# Side-chain changes in a nanobody against a Slackia protein kinase domain-containing protein

The target was a protein kinase domain-containing protein from Slackia: MFSDDSSDSAPCALKVFSMREDSYTEWDMLVAHEDDLTVPSPYAVGLVEHGGVQRWAMLMEFVEGTSLSELMEDVRRRTGHGMFLEDALLIMAPIVRFAANCCHSRRVDVHRNIKPSNIVIDVNRATRLLDFGIASNARGGCC

The starting nanobody, numbered sequentially along its chain, was: EVQLVESGGGLVQAGGSLRLSCVASGIMLMLLGLAWYRQPPGNERDWVATIPAMGIYYADSVKGRFTVSRDNAKNTLYLQMNSLEPEDTATYYCWDLILNIWGQGTLVTVSS

This is the structural model for those sequences.
Amino acid sequence: MFSDDSSDSAPCALKVFSMREDSYTEWDMLVAHEDDLTVPSPYAVGLVEHGGVQRWAMLMEFVEGTSLSELMEDVRRRTGHGMFLEDALLIMAPIVRFAANCCHSRRVDVHRNIKPSNIVIDVNRATRLLDFGIASNARGGCC
Amino acid sequence: EVQLVESGGGLVQAGGSLRLSCVASGIMLMLLGLAWYRQPPGNERDWVATIPAMGIYYADSVKGRFTVSRDNAKNTLYLQMNSLEPEDTATYYCWDLILNIWGQGTLVTVSS
Repeated sequence: MFSDDSSDSAPCALKVFSMREDSYTEWDMLVAHEDDLTVPSPYAVGLVEHGGVQRWAMLMEFVEGTSLSELMEDVRRRTGHGMFLEDALLIMAPIVRFAANCCHSRRVDVHRNIKPSNIVIDVNRATRLLDFGIASNARGGCC
Repeated sequence: EVQLVESGGGLVQAGGSLRLSCVASGIMLMLLGLAWYRQPPGNERDWVATIPAMGIYYADSVKGRFTVSRDNAKNTLYLQMNSLEPEDTATYYCWDLILNIWGQGTLVTVSS
């Protein structure tokens, strides 16, 4: 899910969906939270052609960084132990704040996809939440 | 663009101490996702310490002798090396796990 390799000027992420409803559900979630740096900025949603097949897709900010899953694995590999709980909680704090804001805005489903592989520490050391998971019922819910 | 610049290397007698600095150019709100590595002459790079967030994890070979600290106001990570041994002779590198970039290194030579 990456930007078109024919463009060097602005890397983007492309997420492909099997159903239109899913693409617009996630689009609506990201748009509702576009002022929150925790989630990627949404750019466009619609049909794209890939390999002769039209697919529903969303174009969004490409978040460069390292996942929490990768950090946890690196610590385990080097030390033989898991990461300290305090370290994980520190990285997770912005995600928890984001989820709480979603609940206050009556968007309550974001917590269903909070897991280390979806959490990235970006190049500016901000914690980002990249994938809202399988959100077939996320209309009107929190991103 | 972020760059890592190590300094503080030099020649020191066995049993001595040395303090290395890794200055991150550019603005980081928190010095996390960083590591120290070293490369002895003619050998592969060896892991020294990793700082994923608040915790600091050390290789067994340096525990008790080396201490990592940070100064967020100066965007600087430090490696305090005490009780140095000739086996600690190496080029020391700072590595950014988030950006996957390395500094240019600083040479530490421990004479017997």

All structures and effects on binding were predicted by computer, and none was measured.

## CDR2 and the helix carrying target Asp87

The first design changed the binder's CDR2 with Ala53→Asp, Gly55→Thr and Tyr57→Asp, and the modelled interaction got far weaker. The variant could not be placed reliably. All three original residues had contacted target Asp87, so the new carboxylates were plausibly repelled by it.

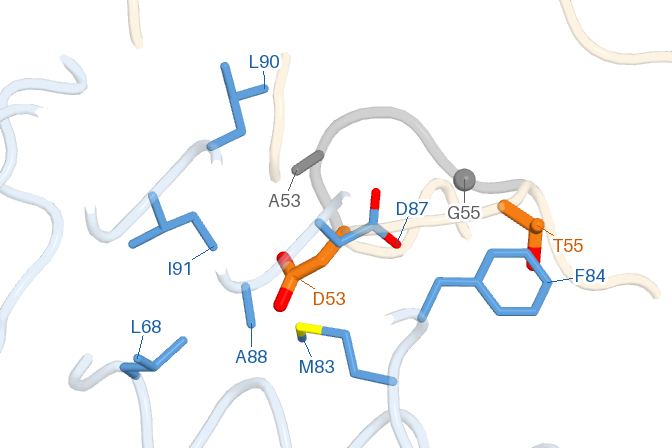
Ala53→Asp and Gly55→Thr overlaid on the earlier pose near target Asp87 and Ile91, with old side chains gray, new ones orange and target residues blue. Here and below, any dashes link polar atoms that lie close in one sampled model; the description keeps to bonds found in a majority of the models.

With Ala53→Thr and Gly55→Thr, the nanobody was expected to be a stronger binder, and it replaced the start as the incumbent. Both threonines added side-chain hydrogen bonds to target Asp87, and Thr55 also rested against target Phe84. Small hydroxyl donors suit a carboxylate, although neither change was tested alone.

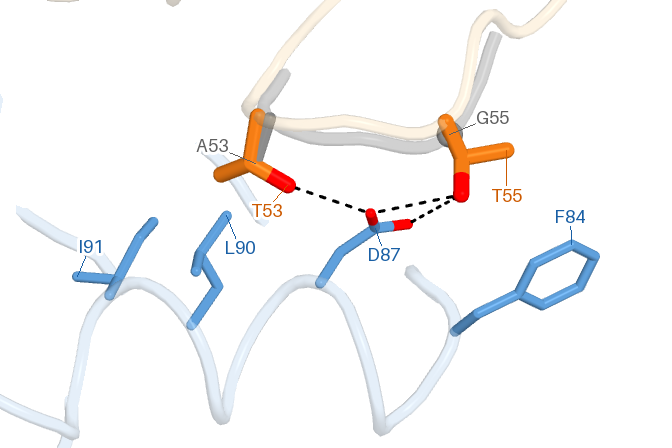
Ala53→Thr and Gly55→Thr beside target Phe84, Asp87 and Ile91.

## CDR3 and its neighbors around target Thr66 and Arg125

In CDR3, Asp96→Ala and Leu99→Met made the modelled interaction much weaker and left the binding geometry uncertain. Asp96 had formed a salt bridge with target Arg125, while Leu99 lay against target Val123. Losing the charge pair was a likely cause, but methionine may have contributed.

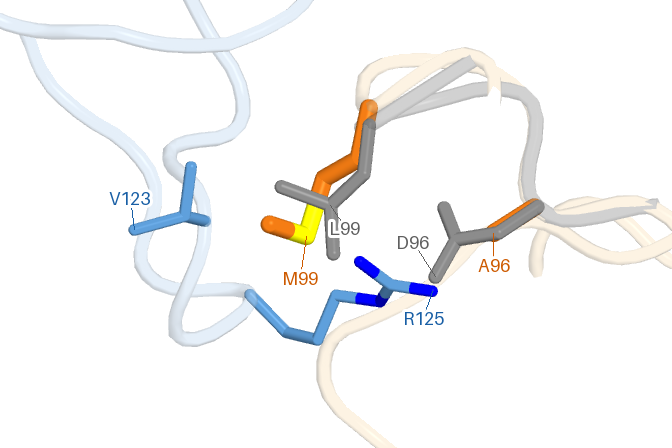
Asp96→Ala and Leu99→Met overlaid on the earlier pose near target Val123 and Arg125.

The single CDR3 change Asn100→Lys strengthened the modelled interaction and was carried forward. Asparagine had made no lasting contact, whereas lysine grazed target Thr66 and Glu70, perhaps drawn by the glutamate's charge. Binder Leu32 and Ile98 also gained packing against target Ile121 and Leu71, respectively.

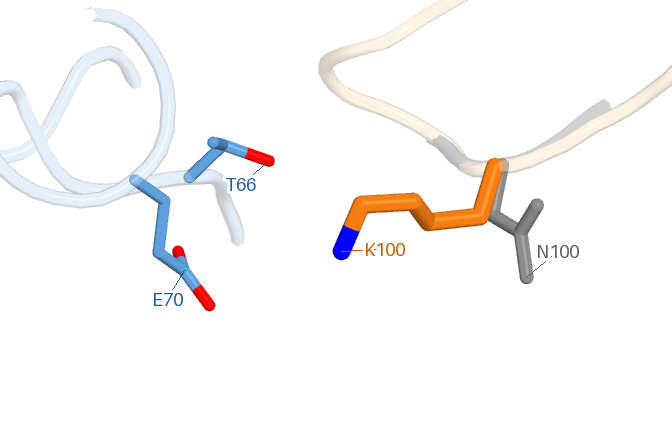
Asn100→Lys with target Thr66 and Glu70.

A design combining Thr53→Leu, Thr55→Tyr and Ile98→Leu was expected to be a far weaker binder than the incumbent. The larger CDR2 residues still met the target but gave up both threonine side-chain hydrogen bonds to its Asp87. In CDR3, Leu98 kept the backbone hydrogen bond to target Thr66 but no longer reached Leu71.

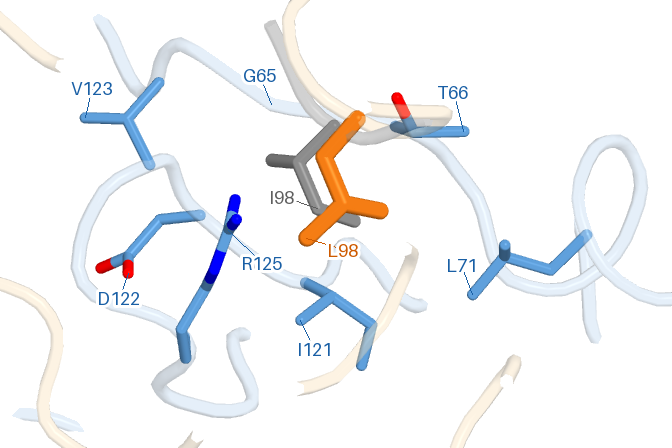
Ile98→Leu among target Thr66, Leu71, Ile121 and Arg125.

After Leu32→Ile in CDR1, Thr55→Asn and Ile98→Ser, the modelled interaction got weaker. Asn55 preserved the bonds to target Asp87, and Ile32 shifted its packing from target Ile121 to Arg125. Ser98 bonded to the backbone of target Ile121 but lost isoleucine's hydrophobic contacts, and binder residues 97 and 98 both released target Thr66. That suggested CDR3 had loosened.

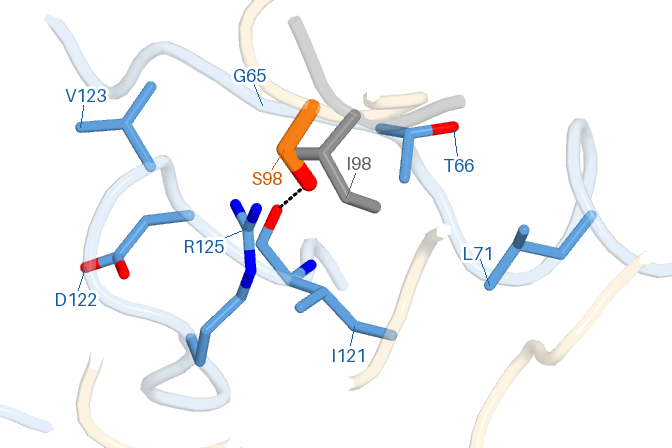
Ile98→Ser near target Gly65, Thr66 and Ile121.

Leu34→Tyr, Leu97→Arg and Ile98→Phe together weakened the modelled interaction greatly, with no dependable pose. In the incumbent, CDR1's Leu34 only brushed target Arg125, while Leu97 and Ile98 lay against target Leu71. Three larger side chains may have crowded this area.

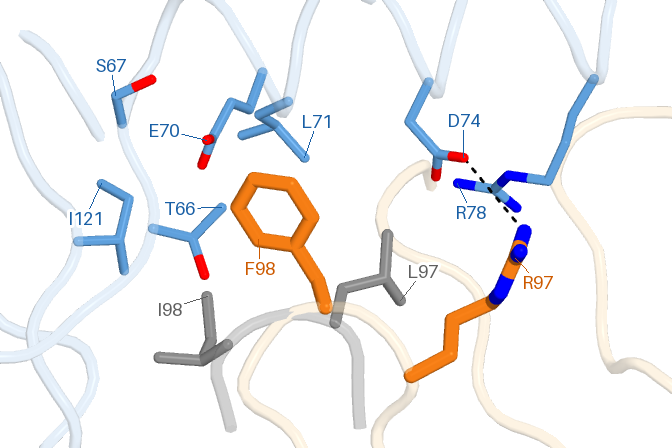
Leu97→Arg and Ile98→Phe with target Thr66, Leu71, Asp74 and Ile121.

Leu29→Ser and Met30→Gly in CDR1, together with Leu97→Gln, left the modelled interaction essentially unchanged, so the incumbent stayed. Ser29 gained a hydrogen bond to the backbone of target Asn124, position 30 remained marginal, and binder Ile98 lost contact with target Leu71. Gln97 reproduced leucine's contacts with target Thr66, Leu71 and Asp74, suggesting that leucine was dispensable there.

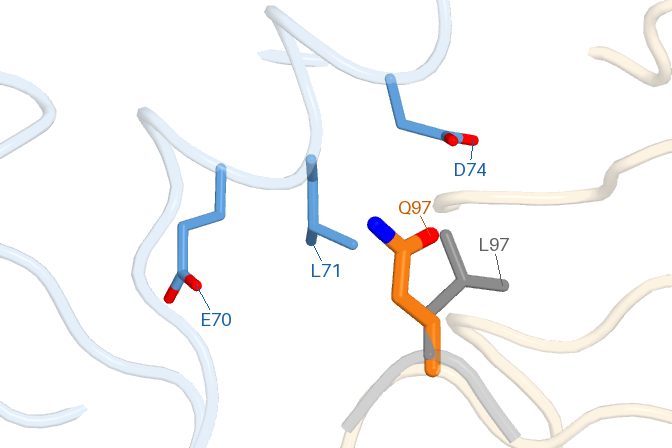
Leu97→Gln alongside target Glu70, Leu71 and Asp74.

## The surfaces around target Phe84 and Ile121

On its own, Tyr57→His was expected to give a weaker binder. Tyrosine had spread across target Val75, Thr79, His81, Met83 and Phe84, with hydrogen bonds to the Phe84 backbone and to Asp87. Histidine kept only the packing against Thr79 and Phe84, probably because it was too short to reach the rest.

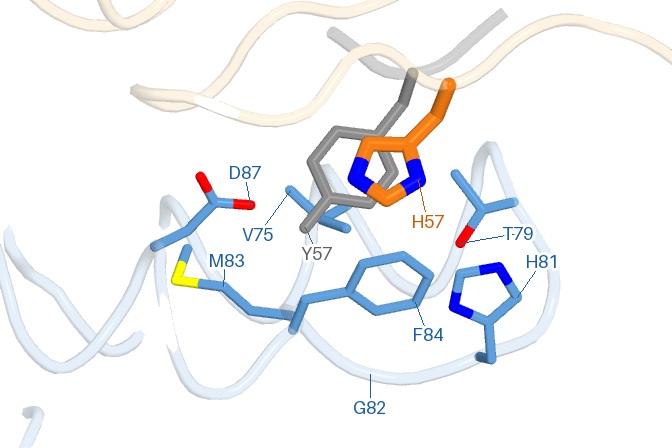
Tyr57→His with target Val75, Thr79, Phe84 and Asp87.

The CDR2 changes Pro52→Ala, Thr53→Arg and Met54→Glu produced a far weaker modelled interaction. The old residues had covered target Val75, Met83, Leu90 and Ile91, and no trustworthy pose emerged for the new ones. Arginine could in principle pair with target Asp87, but it may have been too bulky, and Glu54 brought a like charge close to that aspartate.

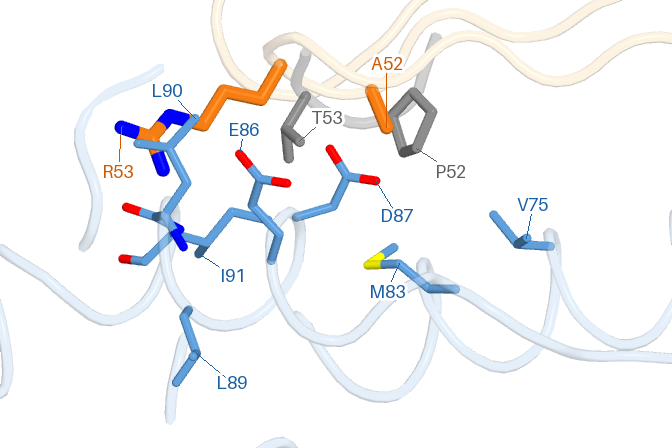
Pro52→Ala and Thr53→Arg overlaid on the earlier pose near target Met83, Asp87 and Ile91.

With Ile27→Leu, Thr55→Val and Tyr57→Phe, the modelled interaction became weaker. Leu27 in CDR1 made only glancing contact, where isoleucine had made no steady one. The other changes roughly preserved shape while removing hydroxyls, and the side-chain hydrogen bonds from both positions to target Asp87 disappeared, as did the bond to the Phe84 backbone. Shape alone seemed insufficient here.

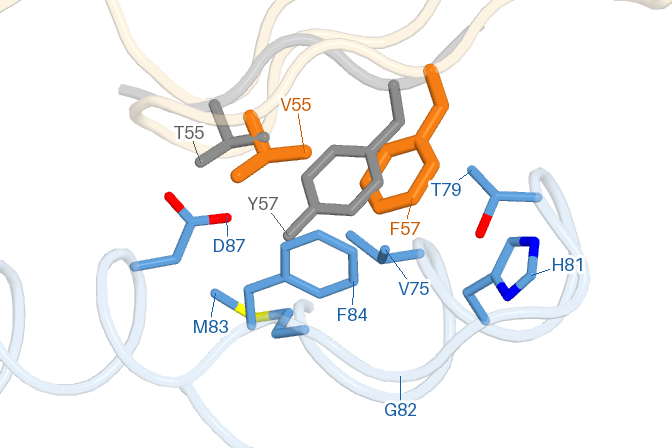
Thr55→Val and Tyr57→Phe beside target Thr79, Phe84 and Asp87.

Tried alone, Ile98→Phe weakened the modelled interaction. The ring touched the same target residues as isoleucine, but the backbone hydrogen bond to target Thr66 was lost. Accommodating the extra bulk may have displaced the CDR3 main chain.

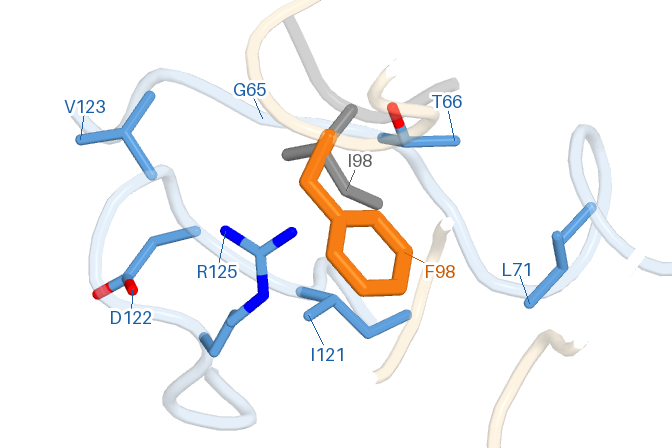
Ile98→Phe among target Thr66, Leu71, Ile121 and Arg125.

The design carrying Leu29→Val, Thr55→Ile and Ile98→Leu was expected to be a weaker binder. Val29 picked up contact with target Arg125, but Ile55 had no hydroxyl for target Asp87. Leu98 again missed target Leu71, and this time also lost the hydrogen bond to Thr66.

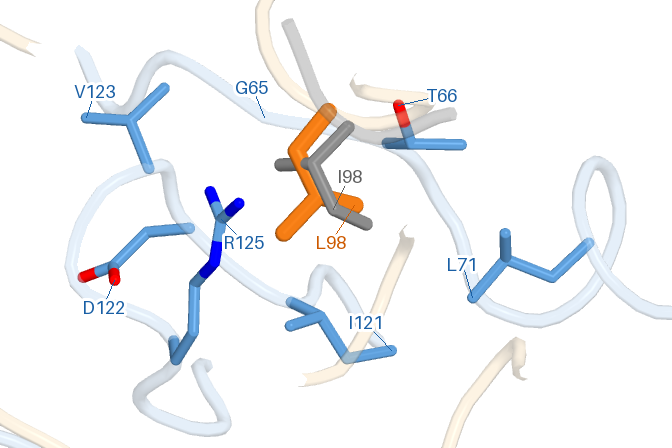
Ile98→Leu near target Thr66, Leu71 and Ile121.

## The patch at target Leu71, Ile91 and Ile121, and its edges

Gly33→Phe in CDR1, Pro52→Leu and Leu97→Ala made the modelled interaction stronger, and all three entered the incumbent. Glycine had scarcely reached target Arg125, whereas Phe33 settled against target Leu71, Ile91, Ile121 and Arg125. Leu52 kept target Met83 and traded Val75 for Asp87, while Ala97 shed side-chain packing but retained its backbone bond to target Thr66. Covering the hydrophobic patch plausibly helped, though the credit could not be divided.

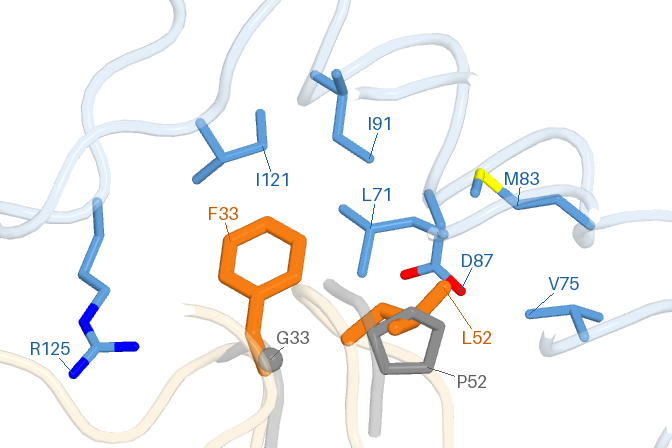
Gly33→Phe and Pro52→Leu with target Leu71, Met83, Ile91 and Ile121.

Pairing Phe33→Met with Asp96→Gln gave a much weaker modelled interaction. Methionine still covered the hydrophobic patch, but it lost target Arg125, with which neutral Gln96 could form no salt bridge. Binder Ile98 also lost its bond to target Thr66. Like the earlier design with Ala96, this pointed to a need for the negative charge without isolating it.

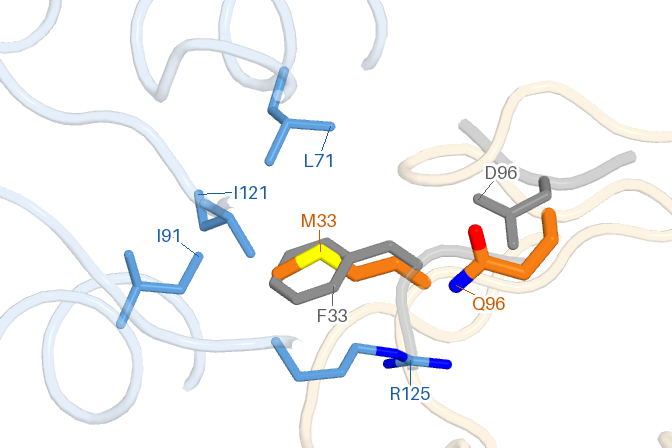
Phe33→Met and Asp96→Gln near target Leu71, Ile91, Ile121 and Arg125.

Phe33→Pro by itself was expected to make a weaker binder. Proline only skimmed target Leu71 and Arg125 and reached neither Ile91 nor Ile121. New backbone bonds from binder Leu31 and Leu32 to target Arg125 apparently could not replace the aromatic ring's packing.

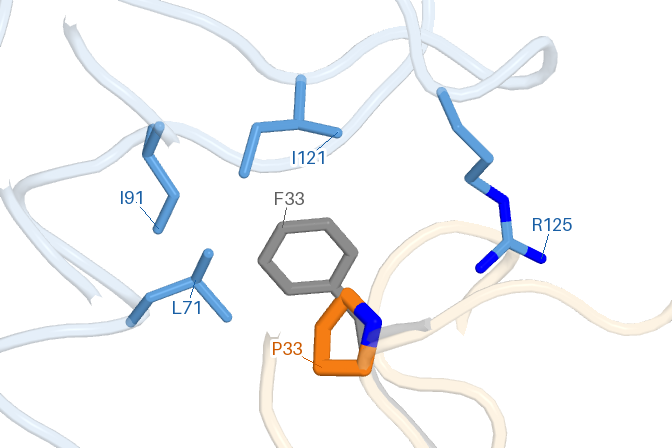
Phe33→Pro with target Leu71, Ile91, Ile121 and Arg125.

When Tyr57→Phe was combined with Ile98→Val, the modelled interaction got weaker. Valine retained isoleucine's contacts, but Phe57 lost the hydrogen bonds to target Phe84 and Asp87, along with packing against Val75 and Met83. The missing hydroxyl was therefore the likelier cause.

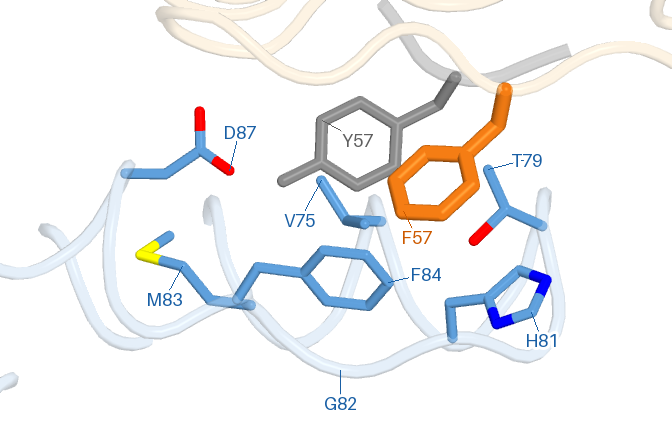
Tyr57→Phe beside target Val75, Met83, Phe84 and Asp87.

Phe33→Pro together with Thr53→Ser weakened the modelled interaction. Pro33 contacted only target Leu71. Ser53 kept target Leu90 but lost Ile91 and the hydrogen bonds to Asp87, despite having a hydroxyl. Threonine's methyl group may have helped position it, although Pro33 alone had already been unfavorable.

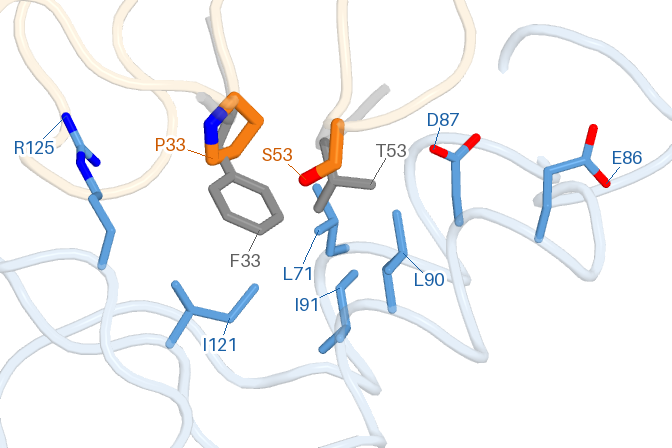
Phe33→Pro and Thr53→Ser with target Leu71, Asp87, Leu90 and Ile91.

## The interface as a whole

The best design carried Gly33→Phe, Pro52→Leu, Ala53→Thr, Gly55→Thr, Leu97→Ala and Asn100→Lys. Its interface was confidently predicted, and it was expected to be a far stronger binder than the start.

Its sequence was: EVQLVESGGGLVQAGGSLRLSCVASGIMLMLLFLAWYRQPPGNERDWVATILTMTIYYADSVKGRFTVSRDNAKNTLYLQMNSLEPEDTATYYCWDAILKIWGQGTLVTVSS

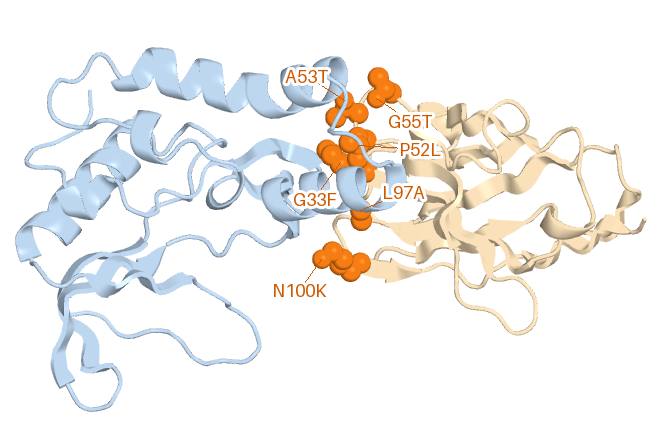
The whole final complex, with the target pale blue, the binder pale orange and side chains that differ from the start as orange spheres.

The predictions favored neutral hydrogen-bond donors around target Asp87: threonines at binder positions 53 and 55, and a tyrosine at 57 that also reached the backbone of target Phe84. On the neighboring hydrophobic surface, they favored a large nonpolar side chain, phenylalanine, at binder position 33 and isoleucine at 98, with the CDR3 backbone bonded to target Thr66. Complementary charges completed the preferred interface, with binder Asp96 and Lys100 forming salt bridges to target Arg125 and Glu70, respectively. The binder's framework residues Tyr37 and Trp47 lay against target Arg78 but were never varied.

The predictions disfavored histidine at binder position 57, proline at 33 and phenylalanine at 98, each tested alone. Combined changes also argued against placing acids near target Asp87, removing the CDR2 hydroxyls or neutralizing binder Asp96.